A Minibinder and Its Variants Against a YecA Family Protein

The starting design is a 94-residue, three-helix minibinder that sits against a helical face of its target, a YecA family protein.

Target sequence: MSQSINYDLAKDALHKLNTDDTISSAHGLLCGFYCVKQDIHLDEWLNEILVSIDLNNLLEKEARQVLAEIFNNTSEQLGDPTLNFWPVIADDDSPLREQANTLIEWCQGYLVGLGLSSVETSDEEVTEMIKDISEISQLDADLLDTDDNTEDFYEIVEFVRIGVLFIQETLQPSKQDFISPTQLH

Starting binder sequence: SEQKEKNKKLIEKIDKELEELLEKIFEEGEEVYKKIDEGKYTKEEEDEALALLKYAYRLIKLAASVEYAFSKAWLFEQALKAFEKFQDYVKALD

Folding the sequences together gives this model.
């Protein structure tokens, strides 16, 4: 497993909640919120991906707890690029077409999250990165699933990853860490 | 393949340039901390200089973590732009 968040576990948690959203689109949505908003609460994300949830239902309560862990892990990963952030998509051992479909879903969710957060920026590189992610979100998965182009697909996944981290850092730079001689060495 | 070997050489070149850029950040960051300790900046100037320096530093770290040549080169260019913005800001404080 190449990701810190297990795709199958997260997918199963969301499935127990009877939503039409996929976990990849839900994770993309969350990342879109984080790139623009400083203080995202778990319920803001859940309210966008779930029409309703019965907190008295034990299975739904347990699934909500899995989603809460995803929420917290994503927040930490986006705040520190040395933490292994990656879009939550189908695992590396899945068929490439499924990986491509879930990346496309992830990008669609991300753009919705940016739109719901009313993102506004004059940064040309952020604007261009959002356009690139939008173009990826509109691709046919067959274009991404080519015989000899598995490396090309993983280059696209890496590009989406760095795009999210770049947008996050540009729009919400951390103010916590000092750069000192000892930290650089 | 020839393309894979070319990409490997480009990655190695960029990683070396990232190390050199990091050394410059260290050196010029020390000068900023020295001027802060000497009380030569207002609080707003201090905060902005350190924010610009940190932004460049974090882009360098992100670029160093990247596996593929295209994304690494793209981030390296963003790190260079960020560092130049830091340098311009500090220069304007003179």
């Amino acid at each position: 497993m190449s990701q810190s968040i297990n795709y199958d576990l997260a997918k199963d948690a969301l499935h127990k909640l009877n939503t039409d959203d996929t976990i990849s689109s839900a994770h993309g949505l969350l990342c879109g919120f984080y790139c623009v908003k400083q203080d995202i609460h778990l319920d803001e994300w859940l309210n966008e991906i779930l029409v309703s949830i019965d907190l008295n239902n034990l299975l739904e309560k347990e699934a909500r707890q899995v989603l809460a862990e995803i929420f917290n892990n994503t927040s930490e990963q986006l705040g520190d690029p040395t933490l292994n952030f990656w879009p939550v998509i189908a695992d590396d051992d899945s068929p490439l077409r499924e990986q491509a479909n879930t990346l496309i879903e992830w990008c669609q969710g991300y753009l919705v999250g940016l739109g719901l957060s009313s993102v506004e920026t004059s940064d040309e590189e952020v604007t261009e990165m959002i356009k690139d992610i939008s173009e990826i979100s509109q691709l046919d998965a067959d274009l991404l699933d080519t015989d000899d182009n598995t490396e090309d697909f993983y280059e696209i996944v890496e590009f989406v990853r760095i795009g999210v981290l770049f947008i996050q850092e540009t729009l919400q730079p951390s103010k916590q860490d000092f750069i000192s001689p000892t930290q650089l060495h | 393949s020839e393309q894979k070997e070319k990409n490997k050489k480009l990655i190695e070149k960029i990683d070396k340039e990232l190390e050199e850029l990091l050394e410059k950040i260290f050196e010029e960051g020390e000068e900023v901390y020295k001027k802060i300790d000497e009380g030569k900046y207002t609080k707003e100037e201090e905060d902005e200089a350190l924010a610009l320096l940190k932004y460049a530093y974090r882009l360098i770290k992100l670029a160093a973590s990247v596996e593929y040549a295209f994304s690494k080169a793209w981030l390296f260019e963003q790190a260079l732009k960020a560092f130049e913005k830091f340098q311009d800001y500090v220069k304007a404080l003179d």

The binder's second and third helices lay Leu59, Leu62, Phe70, Ser71, Trp74 and Leu75 over a hydrophobic patch formed by target Met129, Phe159, Ile162, Leu165 and Phe166. Glutamates border this patch. Binder Arg58 and Lys81 form salt bridges with target Glu169 and Glu125, respectively, and the loop between the two binder helices offers its backbone to target Glu158. The binder's first helix meets the target's C-terminal tail. All structures and outcomes here come from computational prediction, and none from measurement.

The first trial mutates isoleucine 25 to tyrosine, and the change seems to do nothing for predicted affinity. Ile25, in the binder's first helix, has no steady target contact. The longer tyrosine hydrogen bonds to the backbone of target Ile179 and rests against Pro181, while binder Lys54 loses its contact with that isoleucine. New contacts need not bring a net gain, and the starting design remains the parent sequence, the best so far and the basis for the next trial.

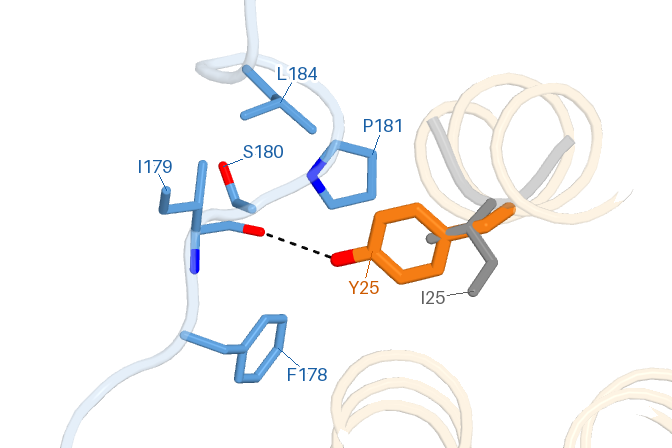
Isoleucine 25 (gray) to tyrosine (orange), with target residues Phe178 through Pro181 and Leu184 in blue. The close-ups each come from a single predicted structure, whose polar contacts are dashed; the description keeps to bonds found in a majority of the models.

After leucine 22 to phenylalanine, tyrosine 33 to arginine and leucine 75 to phenylalanine, the binder is predicted to lose affinity relative to the parent sequence. In the first helix, Phe22 reaches target Leu184, while Arg33 touches target Phe178 but gives up the tyrosine's hydrogen bond and packing with Ile179. In the third helix, where Leu75 meets only target Ile162, Phe75 spreads across the hydrophobic patch. The pose shifts, perhaps to accommodate the added bulk, although no single mutation can be blamed. None is kept.

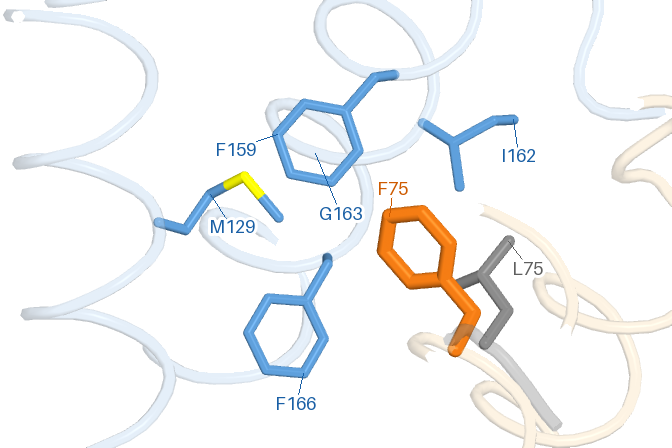
Leucine 75 to phenylalanine, with target Met129, Phe159, Ile162, Gly163 and Phe166.

For phenylalanine 26 to threonine with arginine 58 to lysine, the prediction is better binding. In the first helix, Thr26 exchanges the ring's contacts with target Leu184 and His185 for one with Pro181. In the second, Lys58 preserves the salt bridge to target Glu169, leaves Pro81 and adds a hydrogen bond to Ser174. Lysine may fit better where the target's helix gives way to its tail, but the trial does not separate the two mutations. Both enter the parent sequence.

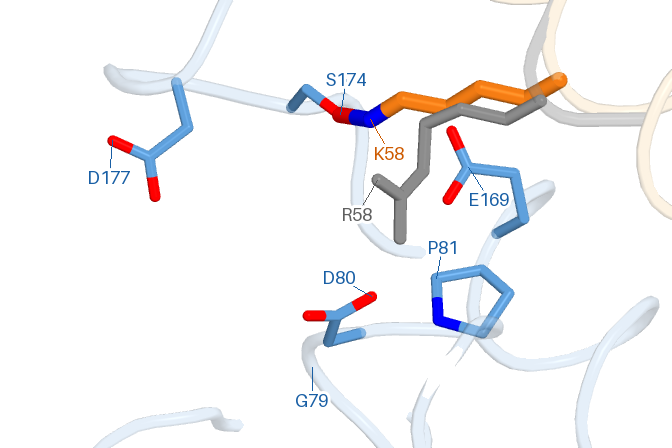
Arginine 58 to lysine, with target residues including Pro81, Glu169, Ser174 and Asp177.

The glutamate 30 to aspartate change seems to leave computed affinity where it is. Glu30, in the binder's first helix, lies against target His185 and hydrogen bonds to it. The shorter aspartate bonds to target Ser180 and Thr182 instead, and the second helix picks up contacts with the tail. One polar arrangement apparently serves as well as the other, and Glu30 stays.

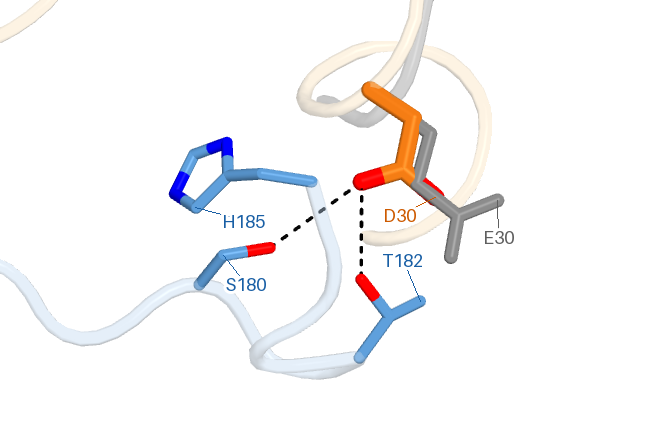
Glutamate 30 to aspartate, with target Ser180, Thr182 and His185.

After tyrosine 57 to glutamine and valine 66 to leucine, the binder is expected to show a loss in affinity. Neither residue at position 57 holds a steady target contact in this setting. In the binder's loop, Leu66 keeps the valine's contact with target Glu158 and extends to Ile162, which binder Leu75 then ceases to touch. The two leucines may compete for the same surface, though an effect of Gln57 cannot be excluded. The pair is dropped.

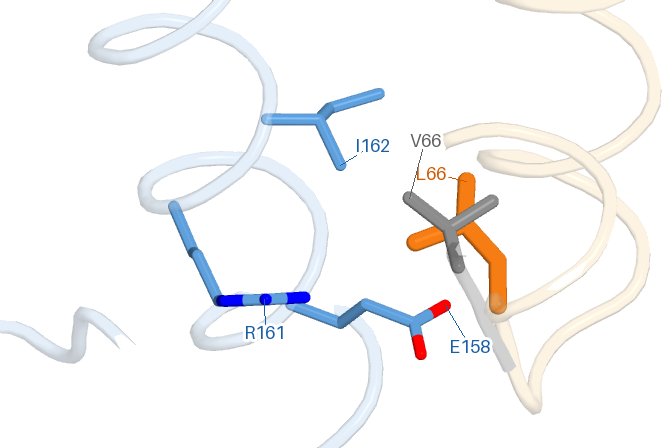
Valine 66 to leucine, with target Glu158, Arg161 and Ile162.

For lysine 54 to aspartate, the computed verdict is an improvement. Lys54, in the binder's second helix, leans on target Phe178. The aspartate loses that contact and sits near target Glu169, a pairing of like charges that would ordinarily be unfavorable. These contacts do not explain the gain, but it belongs to this mutation alone, and Asp54 joins the parent sequence.

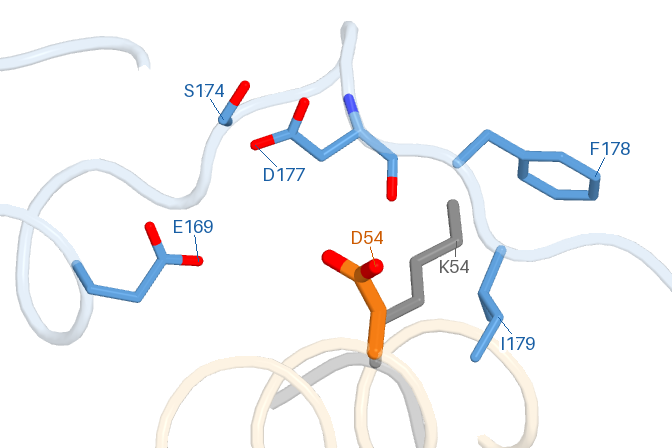
Lysine 54 to aspartate, with target Glu169, Ser174, Asp177, Phe178 and Ile179.

Changing glutamate 67 to tyrosine, phenylalanine 70 to isoleucine and tryptophan 74 to asparagine seems to hurt predicted binding severely. Tyr67 retains the loop's backbone hydrogen bond to target Glu158. In the third helix, however, Ile70 loses the ring's contact with target Phe159, and Asn74 loses the tryptophan's hold on target Met129, Ile162 and Phe166. Removing aromatic cover from the hydrophobic patch is the likeliest cause, although the individual costs are unknown. The parent sequence stands.

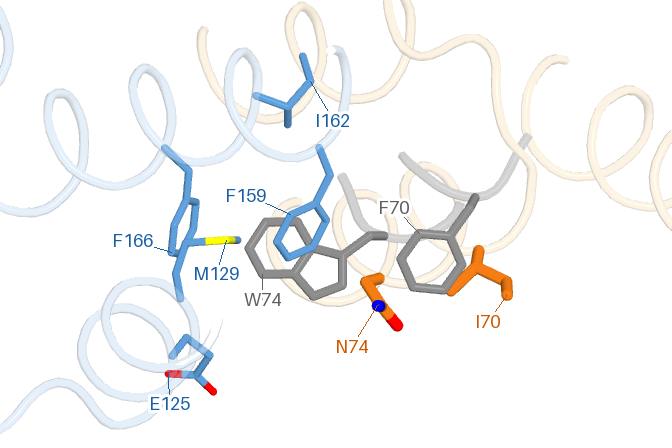
Tryptophan 74 to asparagine and phenylalanine 70 to isoleucine, with target Glu125, Met129, Phe159, Ile162 and Phe166.

After tyrosine 55 to phenylalanine, leucine 75 to lysine and glutamine 78 to lysine, the binder shows a large loss in modelled affinity. The variant cannot be placed reliably on the target, so only the old contacts offer clues. Binder Tyr55 hydrogen bonds to target Thr170, and phenylalanine lacks its hydroxyl. Binder Leu75 touches target Ile162, and binder Gln78 lies against target Glu125 and Phe166, so the lysines would bring charge close to nonpolar surface. Any of these could contribute, and all three are discarded.

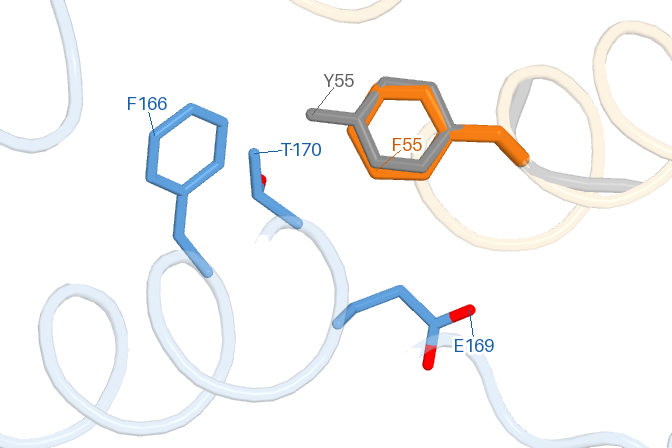
Tyrosine 55 to phenylalanine, laid onto the earlier design's pose, with target Phe166, Glu169 and Thr170.

For tyrosine 68 to leucine, the prediction is weaker binding. From the binder's loop, Tyr68 lies along target Tyr154, Glu155 and Glu158 and hydrogen bonds to Glu151. Leucine loses both Tyr154 and Glu151, and neighboring binder Glu67 loses its backbone bond to target Glu158. New contacts with target Asp177 elsewhere do not compensate. The flat ring probably helps seat the loop, and Tyr68 is retained.

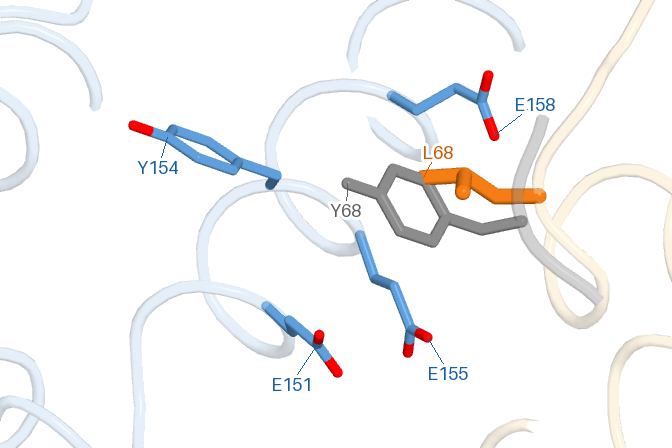
Tyrosine 68 to leucine, with target Glu151, Tyr154, Glu155 and Glu158.

Mutating leucine 50 to isoleucine and serine 71 to arginine seems to do great harm to computed affinity. No dependable bound arrangement emerges. In the parent sequence, Leu50 makes no steady target contact, whereas Ser71 in the third helix sits directly against target Glu158. Arginine might look a good partner for that acid, but there may be no room for it so close to the target's helix. An indirect effect of Ile50 remains possible, and neither mutation is kept.

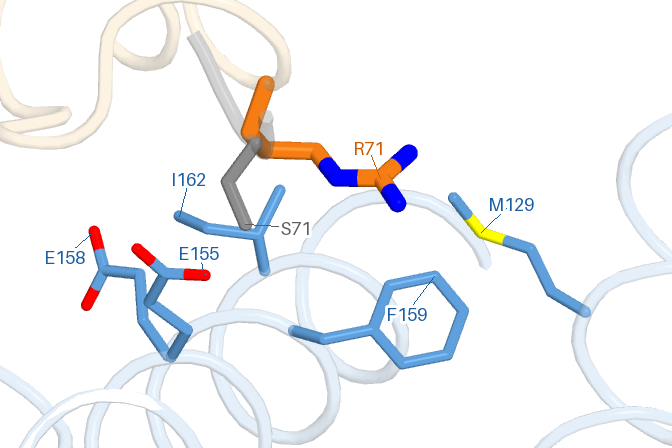
Serine 71 to arginine, with target Met129, Glu155, Glu158, Phe159 and Ile162.

After threonine 26 to phenylalanine, valine 66 to alanine and leucine 75 to alanine, the binder is predicted to gain affinity over the parent sequence. Thr26 by now only grazes target Leu184, while the restored phenylalanine settles against target Phe178 and Pro181. Binder Glu30 and Tyr33 also add contacts with the tail. The alanines merely brush the target helix where Val66 and Leu75 rest on its Glu158 and Ile162. Better packing on the tail, less crowding at the helix, or both may account for the gain. All three mutations are carried forward.

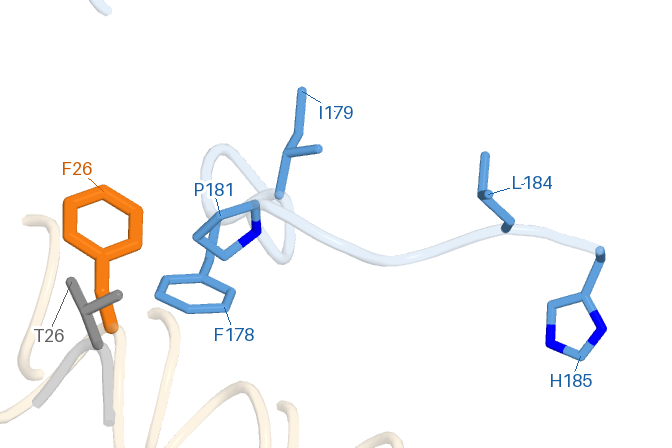
Threonine 26 to phenylalanine, with target Phe178, Ile179, Pro181, Leu184 and His185.

For glutamine 78 to tryptophan, the prediction is no appreciable difference. In the third helix, Trp78 keeps the glutamine's contacts with target Glu125 and Phe166, hydrogen bonds to that glutamate and reaches Met129, Ile162 and Gly163. Binder Trp74, however, loses target Met129, Ile162 and Phe166. One tryptophan appears simply to take over from the other, and Gln78 stays.

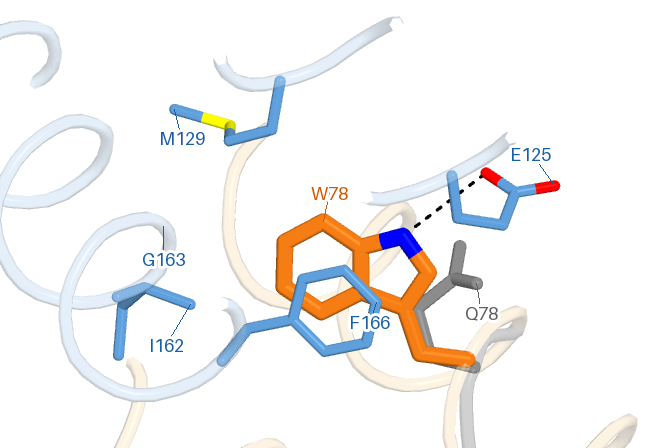
Glutamine 78 to tryptophan, with target Glu125, Met129, Ile162, Gly163 and Phe166.

The asparagine 7 to aspartate and serine 65 to threonine changes seem to have no net effect on modelled binding. Position 7 does not engage the target in either form. At the end of the second helix, Thr65 turns the serine's glancing contacts into packing with target Leu83 and a hydrogen bond to Arg161. These additions bring no evident benefit, and the parent sequence is unchanged.

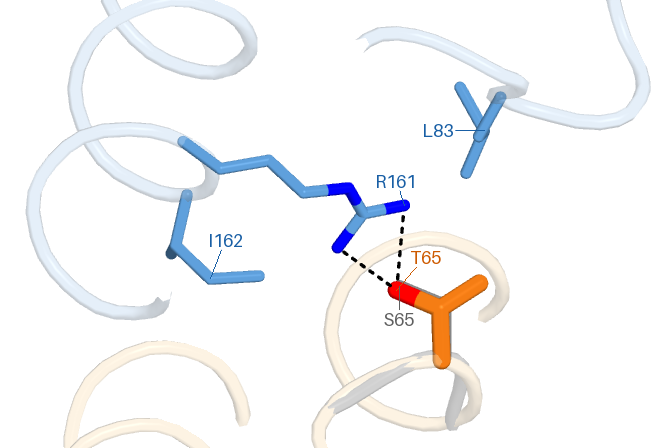
Serine 65 to threonine, with target Leu83, Arg161 and Ile162.

After glutamate 30 to histidine and tyrosine 68 to histidine, the binder is expected to match the parent sequence in affinity. His30 stays against target Thr182 without the glutamate's hydrogen bond. His68 loses the bond to target Glu151 but adds one to Glu158 and, unlike leucine, still lies against Tyr154. This suggests that a ring at binder position 68 matters more than the bond to target Glu151. Neither histidine is adopted.

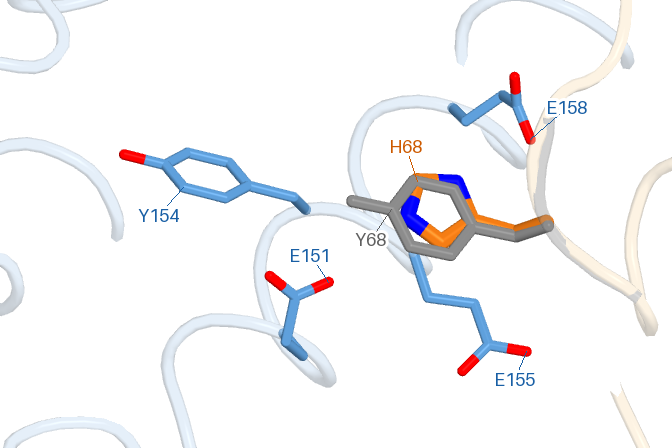
Tyrosine 68 to histidine, with target Glu151, Tyr154, Glu155 and Glu158.

For aspartate 37 to asparagine with glutamate 67 to lysine, the computed result is a tie. In the first helix, Asn37 gives up only a faint contact with target Gln183. In the loop, Lys67 removes a like charge near target Glu158 and keeps the backbone hydrogen bond, but forms no salt bridge. Position 67 appears to act mainly through its backbone, and the parent sequence is retained.

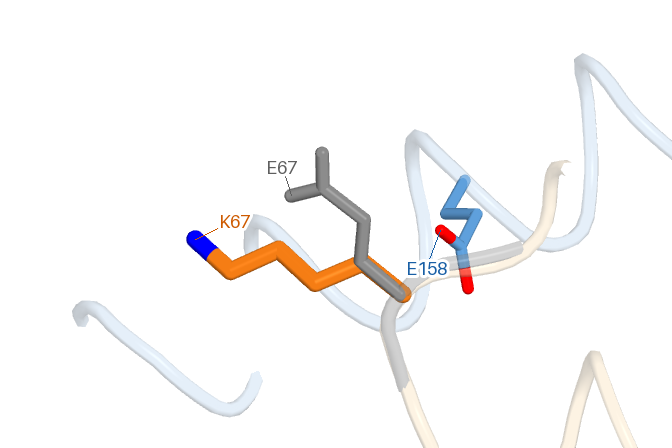
Glutamate 67 to lysine, with target Glu158.

The best design of the series is the parent sequence that remains: SEQKEKNKKLIEKIDKELEELLEKIFEEGEEVYKKIDEGKYTKEEEDEALALLDYAYKLIKLAASAEYAFSKAWAFEQALKAFEKFQDYVKALD

It differs from the start by lysine 54 to aspartate, arginine 58 to lysine, valine 66 to alanine and leucine 75 to alanine, and is predicted to bind far better, with a confidently modelled interface. In this complex, binder Asp54 hydrogen bonds to the backbone of target Asp177 and Phe178, which may offset its closeness to target Glu169.

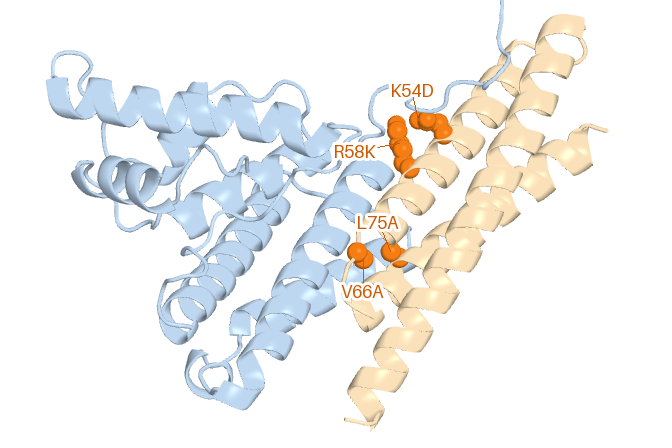
The whole final complex, with the target pale blue, the binder pale orange and the side chains that differ from the start as orange spheres.

Against this target, the predictions favor a binder that covers the hydrophobic patch with aromatic side chains at positions 70 and 74, alongside leucines at 59 and 62, and sets a ring at 68 against target Tyr154. Small residues appear to suit binder positions 66, 71 and 75, although that evidence comes from combined mutations. Around the patch, the best design keeps its loop backbone bonded to target Glu158, and pairs binder Tyr55, Lys58 and Lys81 with target Thr170, Glu169 and Glu125, respectively. At the tail, aspartate is favored over lysine at binder position 54, and binder Phe26, Tyr33, Leu53 and Tyr57 gather around target Phe178. The predictions argue against stripping the central aromatic rings or placing bulky or charged side chains at 71 and 75, and they give no reward for a new contact that merely displaces an existing one.